Researcher: The target is an NlpC/P60 family protein from Nocardiopsaceae, or possibly one domain of it: MCAALSVAGLGGAAPAAAAQAKATKAVDFAKAQLGKPYRYGGNGPSSYDCSGLVKRSYRSAGVSLSRTTQAQYRQGRSVARSHLRPGDLVFFYRGPSHVGMYVGGGKMVHAPSSGKRIKVERMAGHYNGSMVGARRVA

The starting design is a 73-residue minibinder: DRRFFRRMRDVLEARKGEVSESVRDRVFHEIDMALHDPGATVAVFLEMIRMLAPENAAVVRAAREAYREYRRQ

This is the structural model for those sequences.
């Protein structure tokens, strides 16, 4: 077995696989919160606000994110909308003031607003016109 | 009700330096989501503000100003 092969020649593949595993873990955590209520300032485990869900989800994957949506918009690296992958953070409105986590198929998981529950939602309608950017943090 | 939320957004944006990042993040989120929610009402929103940001003068001032204009409709 060539388990001791140099990772220098495989460096790009190994870090990418690790990053993908973290993104998958964060997505799985966020999906496990489906149906829990949105709460202003919520940090979990029983309720979340939009950036609280994102922060807690990535914490489960060992990735540290800032608490606020605007600060999360400054983390990681910018991702074009056409290159979104599951686990990427998607940001909306001026500020930005809302964040969700992309789950593929043009959908995100997010904690929407007071009176609503964590759900998977298509990034369609007004979300399509309101998206201001995306970040890859894993 | 969109006129109320838009006016509150504008007033609070002008005063955002008077609000902590945490309060700003949360209140702007609620405003922006309400702007695109046909079920959002001014009464429910104001109750949420009273419960969650009762001591923030800039938020209270923005709500009063927006509500005054809303009532004239």
């Amino acid at each position: 077995m060539c388990a001791a092969l140099s990772v220098a020649g495989l460096g790009g593949a190994a870090p990418a696989a690790a990053a993908q595993a973290k993104a998958t873990k964060a997505v799985d955590f966020a999906k496990a919160q489906l149906g829990k209520p949105y709460r202003y300032g919520g940090n979990g485990p029983s309720s979340y606000d939009c950036s609280g869900l994102v922060k807690r989800s990535y914490r489960s994957a060992g990735v540290s994110l800032s608490r606020t949506t605007q600060a999360q918009y400054r983390q990681g690296r910018s991702v074009a909308r056409s290159h979104l992958r599951p686990g990427d953070l998607v940001f909306f409105y001026r500020g930005p003031s809302h964040v969700g986590m992309y789950v593929g198929g043009g959908k995100m998981v997010h904690a929407p607003s007071s009176g609503k529950r964590i759900k998977v939602e298509r990034m369609a309608g007004h979300y399509n016109g309101s998206m201001v950017g995306a970040r890859r943090v894993a | 009700d969109r006129r109320f939320f838009r006016r509150m957004r504008d007033v609070l944006e002008a005063r955002k330096g008077e609000v902590s990042e945490s309060v700003r993040d949360r209140v702007f989120h609620e405003i922006d989501m309400a702007l695109h929610d046909p079920g959002a009402t001014v009464a429910v929103f104001l109750e949420m503000i009273r419960m969650l940001a009762p001591e923030n003068a800039a938020v209270v001032r923005a709500a009063r100003e927006a509500y005054r204009e809303y009532r004239r409709q």

Where does it sit?

Modeller: Its second helix lies across the target's strand residues Ser97 and His98, among loops carrying Tyr38, Tyr40, Tyr93, Arg94 and Pro112 to Lys116. All structures and outcomes here are computed, with each swap's effect inferred from how the predicted interface rates, so nothing is measured.

Researcher: What do p.His29Tyr and p.Asp32Arg do in that helix?

Modeller: Predicted affinity is about the same, so the start remains the working design. His29 hydrogen-bonds to the target's Tyr38, Ser97, His98 and Pro112. In a shifted pose, Tyr29 keeps the His98 and Pro112 bonds and reaches Tyr93 and Tyr127. Arg32 still rests on the target's Tyr93 but lacks the aspartate's bond to Ser97, and helix 1 lets go of Arg94. Gains and losses may cancel.

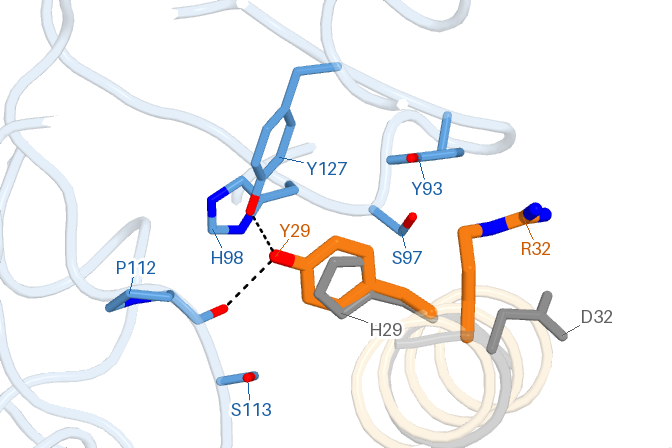
p.His29Tyr and p.Asp32Arg near target Tyr93 and His98, with the old binder laid onto the new pose, old side chains gray, new ones orange and target residues blue. Throughout, dashed lines are the polar contacts of just the one model drawn; the discussion ignores those that don't recur across predictions.

Researcher: What about p.Asp25Phe in helix 2, p.Ala40His in the following loop and p.Met48Ile in helix 3?

Modeller: This variant is predicted to bind far worse, with no reliable pose. Asp25 hydrogen-bonds to the target's Thr69, which a phenylalanine side chain cannot do. Met48 lies against the target's Tyr40, while Ala40 has no lasting contact. The lost polar bonds are a plausible cause.

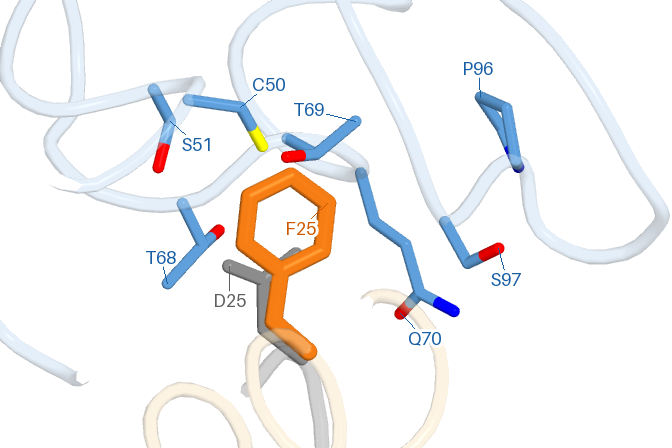
p.Asp25Phe overlaid on the earlier pose, near target Thr68, Thr69 and Gln70.

Researcher: And p.Arg26Tyr, p.Glu30Gln and p.Met33Phe, along helix 2?

Modeller: Predicted affinity falls sharply, and the binder's placement becomes uncertain. Arg26 forms a salt bridge with the target's Asp49, Glu30 hydrogen-bonds to its Tyr38 and Ser114, and Met33 fits among its Tyr93, His98, Pro112 and Ser113. Removing charges or stiffening that flexible methionine could each be costly.

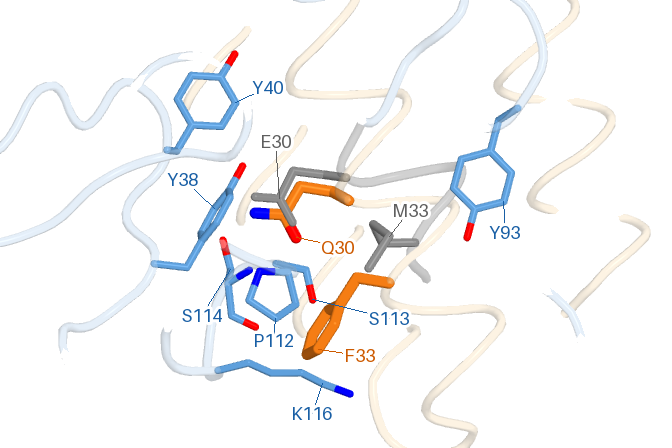
p.Met33Phe and p.Glu30Gln overlaid on the earlier pose, near target Tyr38, Tyr93 and Ser114.

Researcher: How do p.Glu13Thr, p.Glu30Lys and p.Asp32Phe fare?

Modeller: The variant is expected to be a much weaker binder and has no dependable pose. Helix 1 gives up the glutamate that pairs with the target's Arg94. Lys30 and Phe32 also cannot accept hydrogen bonds as the original acids can from the target's Ser114 and Ser97.

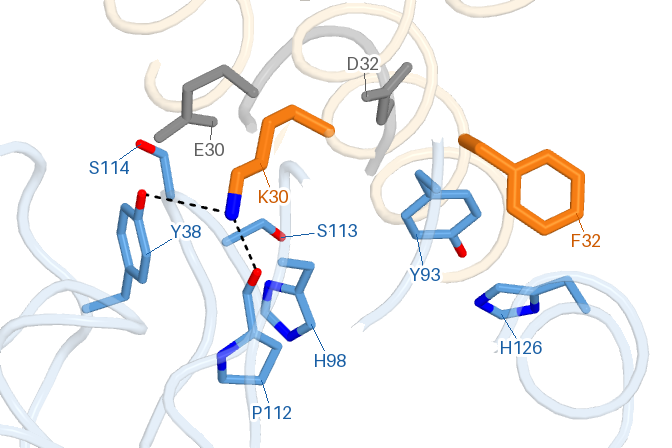
p.Glu30Lys and p.Asp32Phe with target Tyr38, Tyr93 and Ser114.

Researcher: Suppose helix 2 takes p.Val27Glu, p.His29Ile and p.Asp32Tyr.

Modeller: Predicted affinity is far lower, without a trustworthy pose. Val27 leans on the target's Tyr40, where a charge may be unwelcome. Tyr32 replaces a small partner of the target's Ser97 with a bulky one. Ile29 has neither the ring nor the polar group that histidine and tyrosine offer the target's His98.

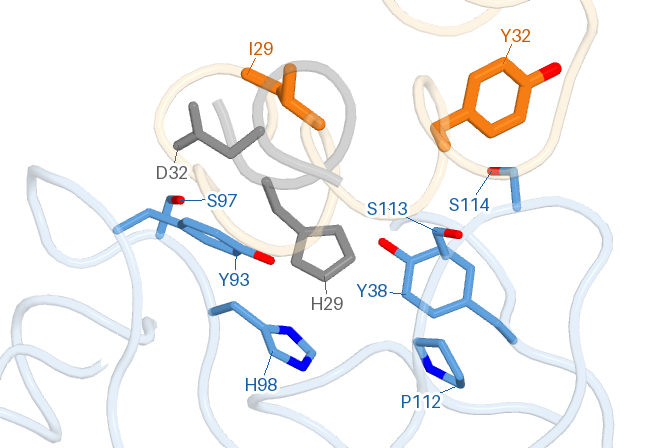
p.His29Ile and p.Asp32Tyr overlaid on the earlier pose, near target Tyr93, Ser97 and His98.

Researcher: What happens with p.Glu13Lys, p.Glu21Asp and p.His36Asp?

Modeller: They are predicted to bind much worse, leaving the pose unresolved. Lys13 would face the target's Arg94 with a like charge. Asp21 may be too short for the glutamate's links to target Thr68 and Arg74, and Asp36 removes a ring that sits against target Tyr93 and His126.

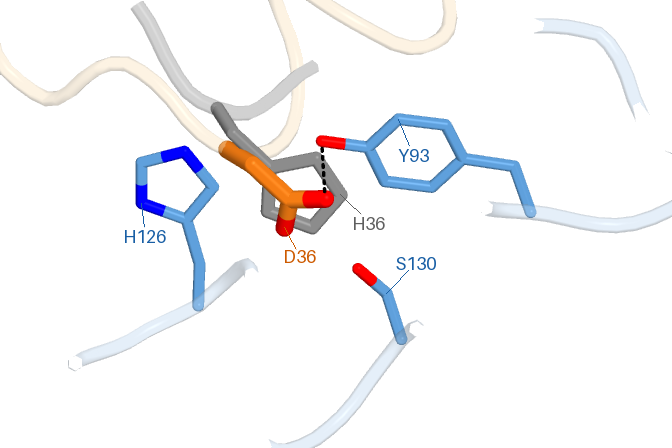
p.His36Asp with target Tyr93, His126 and Ser130.

Researcher: And p.His36Asp with p.Phe28Tyr and p.Asp32Phe?

Modeller: Predicted affinity again falls steeply, and no clear pose emerges. Phe28 only grazes the target's Ser97. The other swaps remove a hydrogen bond to that serine and the ring beside the target's His126, so they look the likelier causes, though neither is isolated.

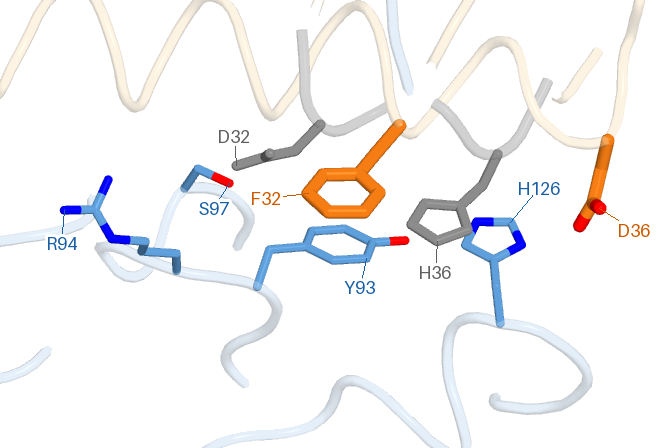
p.Asp32Phe and p.His36Asp with target Tyr93, Ser97 and His126.

Researcher: What of p.Val27Ala, p.Phe28Ile and p.Glu30Asp, all smaller side chains?

Modeller: The variant is expected to be a weaker binder, and its pose is uncertain. Ala27 offers the target's Tyr40 less surface, and position 28 has little contact to lose. Asp30 keeps the charge but may not reach the target's Tyr38 and Ser114.

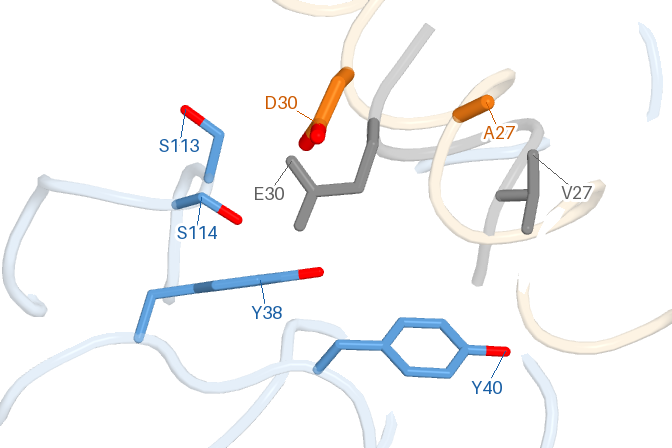
p.Glu30Asp and p.Val27Ala with target Tyr38, Tyr40 and Ser114.

Researcher: What if p.Arg26Lys joins p.His29Tyr and p.Asp32Arg?

Modeller: Predicted affinity rises, and this becomes the working design. The pose shifts, with Tyr29 against the target's Tyr93 and His98, and Arg32 on Tyr93. Lys26 gives up the salt bridge to target Asp49, stays on Tyr40, and hydrogen-bonds to Tyr38 and the Ser97 backbone. The binder's Asp25 takes over from Glu13 in pairing with the target's Arg94.

The other two swaps were neutral as a pair, so lysine makes the difference in this setting. Arginine formed similar hydrogen bonds in that variant, so the gain may come from how the slimmer lysine lets the helix settle.

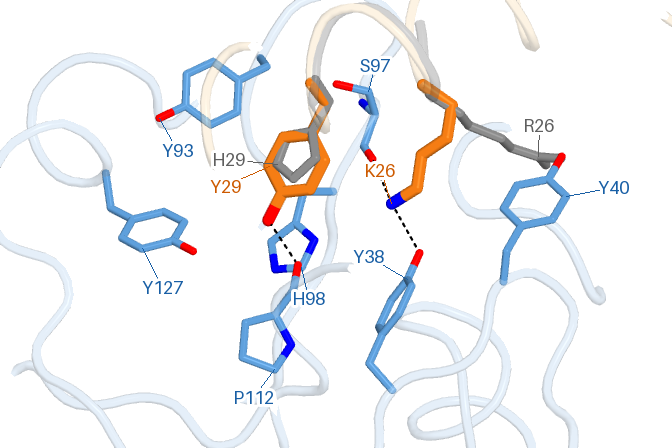
p.His29Tyr and p.Arg26Lys near target Tyr38, Ser97 and His98, with the old binder laid onto the new pose.

Researcher: From there, what do p.Ala40His and p.Pro54Glu do?

Modeller: Predicted affinity is lower. His40 adds a hydrogen bond to the target's Ser114 backbone, and position 54, in helix 3, has no lasting contact before or after. The contacts don't explain the decline, though losing proline might alter the binder's own shape.

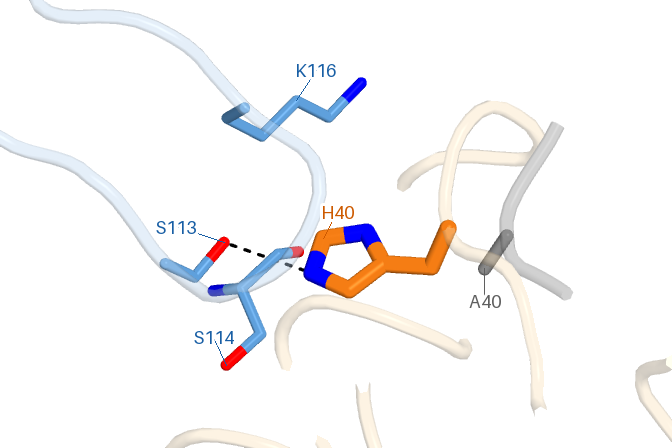
p.Ala40His with target Ser113, Ser114 and Lys116.

Researcher: And p.Ser22Asp with p.Asp25Ser, early in helix 2?

Modeller: That variant is predicted to bind far worse and lacks a convincing pose. Ser22 only brushes the target's Gln70, but Asp25 now holds the salt bridge to its Arg94. Serine cannot supply that charge, and an acid one turn earlier apparently cannot stand in.

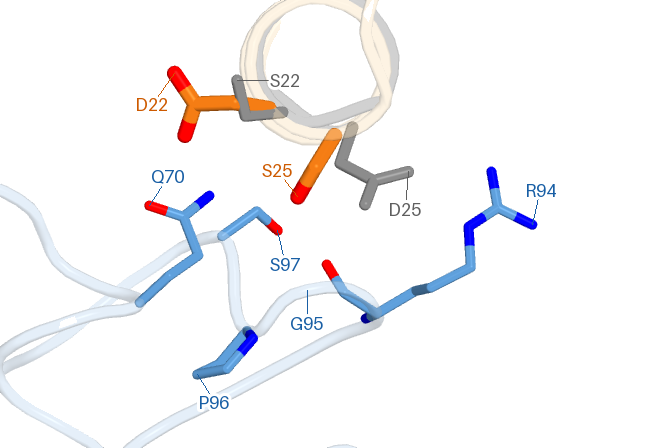
p.Asp25Ser and p.Ser22Asp overlaid on the earlier pose, near target Gln70 and Arg94.

Researcher: How about p.Met48Ile with p.Val60Ala in helix 4?

Modeller: This is expected to be a stronger binder, so both swaps carry forward. Met48 only skims the target's Tyr40 and Ser114, and neither new residue keeps a target contact. Elsewhere, the binder's Glu30 and Glu47 settle against target Ser114, and Glu47 bonds to the Tyr40 backbone, while the binder's Leu52 leaves that tyrosine. Repacking within the binder may be responsible.

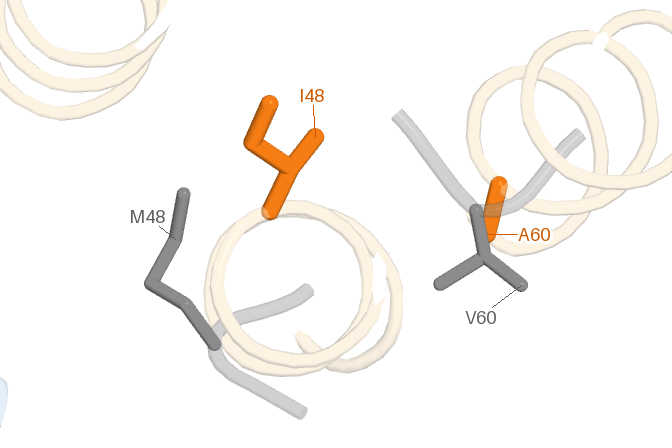
p.Met48Ile and p.Val60Ala, with the old binder laid onto the new pose and no target residue close enough to draw.

Researcher: What follows from p.Glu30Trp, p.Arg32Lys and the loop swap p.Asp37Ile?

Modeller: Predicted affinity drops a long way, with no secure pose. Trp30 puts a large ring where glutamate bonds to the target's Tyr38 and Ser114, and Ile37 cannot keep the salt bridge to its Lys116. Lys32, replacing arginine at the target's Tyr93, seems the mildest change.

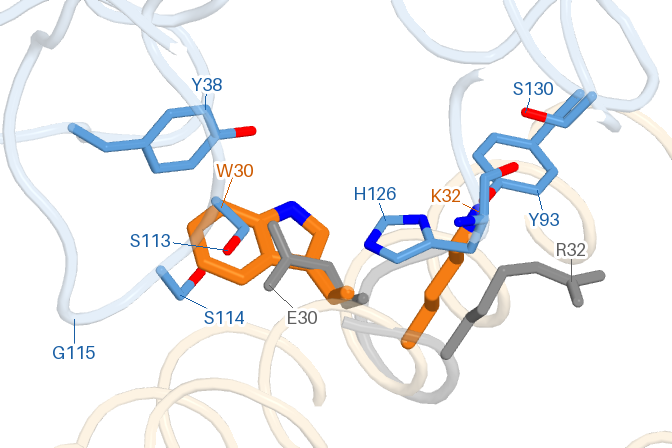
p.Glu30Trp and p.Arg32Lys overlaid on the earlier pose, near target Tyr38, Tyr93 and Ser114.

Researcher: And p.Arg24Glu, p.Lys26Tyr and p.Met33Asn in helix 2?

Modeller: The variant is predicted to bind much worse, despite new hydrogen bonds. Glu24 removes a like charge near the target's Arg94. Tyr26 bonds to target Thr69 and Gln70 instead of Tyr38 and Ser97. Asn33 bonds to target Ser113 and Lys116 but abandons methionine's packing against Tyr93 and His126, and Glu30 loses its bond to target Tyr38. The new polar contacts probably cannot repay these losses.

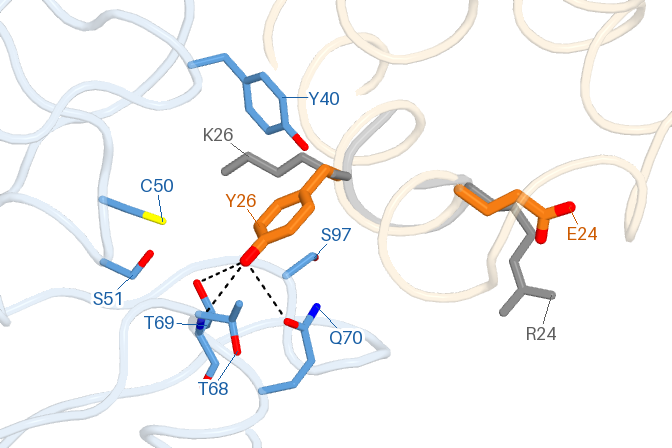
p.Lys26Tyr and p.Arg24Glu with target Tyr40, Thr69 and Gln70.

Researcher: What about p.Ser22Met, p.Ala40His and, in helix 4, p.Glu65Arg?

Modeller: Predicted affinity is higher, making this the working design. Met22 reaches across the target's Thr68 and Gln70, where serine hardly makes contact. His40 lies against target Gly115 and Lys116 and bonds to the Gly115 backbone, while position 65 stays clear. Fuller coverage of the site's edges may help, but His40 also appeared in variants with lower predicted affinity, so it cannot take the credit alone.

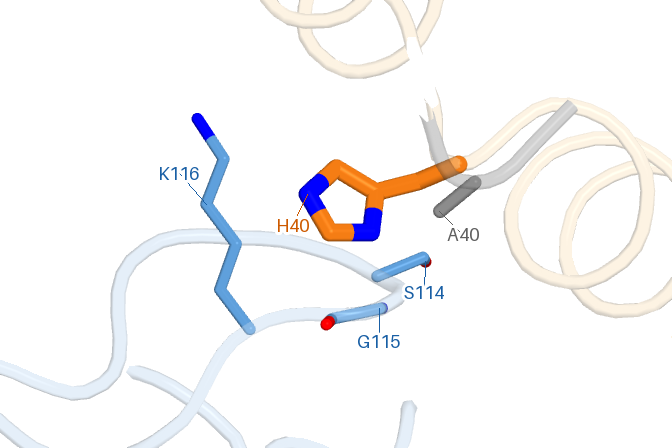
p.Ala40His with target Ser114, Gly115 and Lys116.

Researcher: How do p.Lys26Ser, p.His40Gln and p.Met51Ser compare?

Modeller: Together they are expected to give a far weaker binder. Ser26 loses the bond to the target's Ser97 backbone, and both it and Ser51, in helix 3, scarcely reach the target's Tyr40, which the longer residues cover. Gln40 stays against target Gly115 but loses the hydrogen bond and the Lys116 contact. Uncovering the tyrosine is a likely contributor.

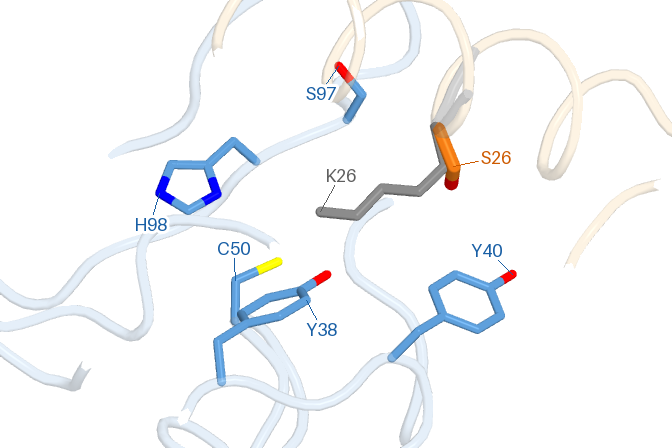
p.Lys26Ser with target Tyr38, Tyr40 and Ser97.

Researcher: And p.Val27Ala with p.Ala43Glu and p.Glu47Ala in helix 3?

Modeller: This variant is predicted to bind better and becomes the working design. Position 27 no longer has a lasting target contact with either residue. Glu43 fits against the target's Ser114 and Gly115, while Ala47 loses the bond to its Tyr40 backbone and most contact with Ser114. Moving the glutamate one turn may suit that loop, though no swap is isolated.

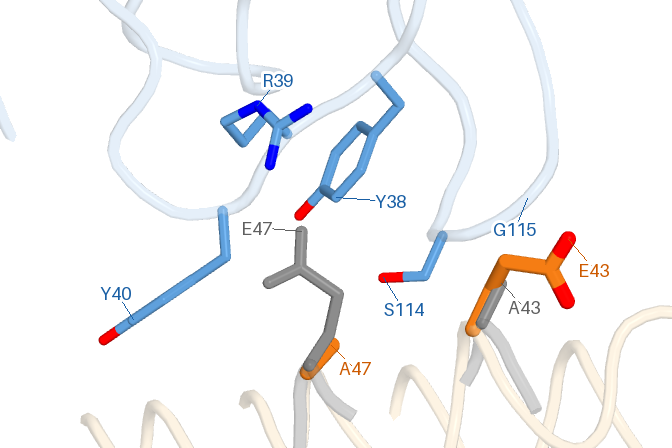
p.Glu47Ala and p.Ala43Glu with target Tyr40, Ser114 and Gly115.

Researcher: What do p.Glu30His, p.Met33Tyr and p.His36Asn do?

Modeller: Predicted affinity falls heavily, and the pose is no longer reliable. His30 removes the carboxylate that bonds to the target's Ser114. Tyr33 may be too rigid for methionine's place among target Tyr93, Ser113 and His126, and Asn36 offers His126 no ring.

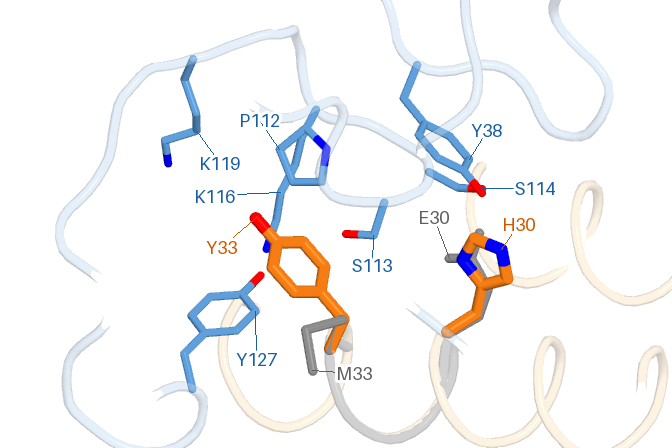
p.Met33Tyr and p.Glu30His overlaid on the earlier pose, near target Pro112, Ser113 and Ser114.

Researcher: Which design comes out best overall?

Modeller: The working design that gained p.Val27Ala, p.Ala43Glu and p.Glu47Ala. It has a confidently modelled interface and is predicted to bind far better than the start: DRRFFRRMRDVLEARKGEVSEMVRDKAFYEIRMALHDPGHTVEVFLAIIRMLAPENAAVARAARRAYREYRRQ

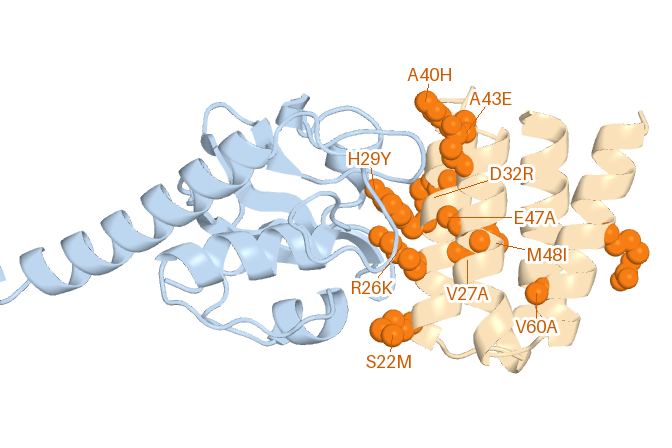
The final complex, with the target pale blue, the binder pale orange and side chains that differ from the start as orange spheres.

Researcher: So what does this target want from a binder?

Modeller: The predictions favor an interface carried by helix 2. Lys26 lies along the target's Tyr40 and bonds to its Ser97 backbone. A polar ring at 29, here tyrosine, meets target Tyr93, His98 and Pro112. Flexible Met33 sits among target Tyr93, Ser113 and His126, flanked by Arg32 on Tyr93 and His36 on His126. The acids Asp25, Glu30 and Asp37 answer target Arg94, Ser114 and Lys116, respectively.

At the edges, the predictions favor side chains with reach: Met22 at target Thr68 and Gln70, Met51 on its Tyr40, and His40 and Glu43 at its Gly115 loop.

They disfavor variants that replace those three acids, Met33 or His36, put serine or tyrosine at 26, or put an aromatic ring at 32. Those swaps always came with others, so each warning is an inference, and extra hydrogen bonds alone do not guarantee higher predicted affinity.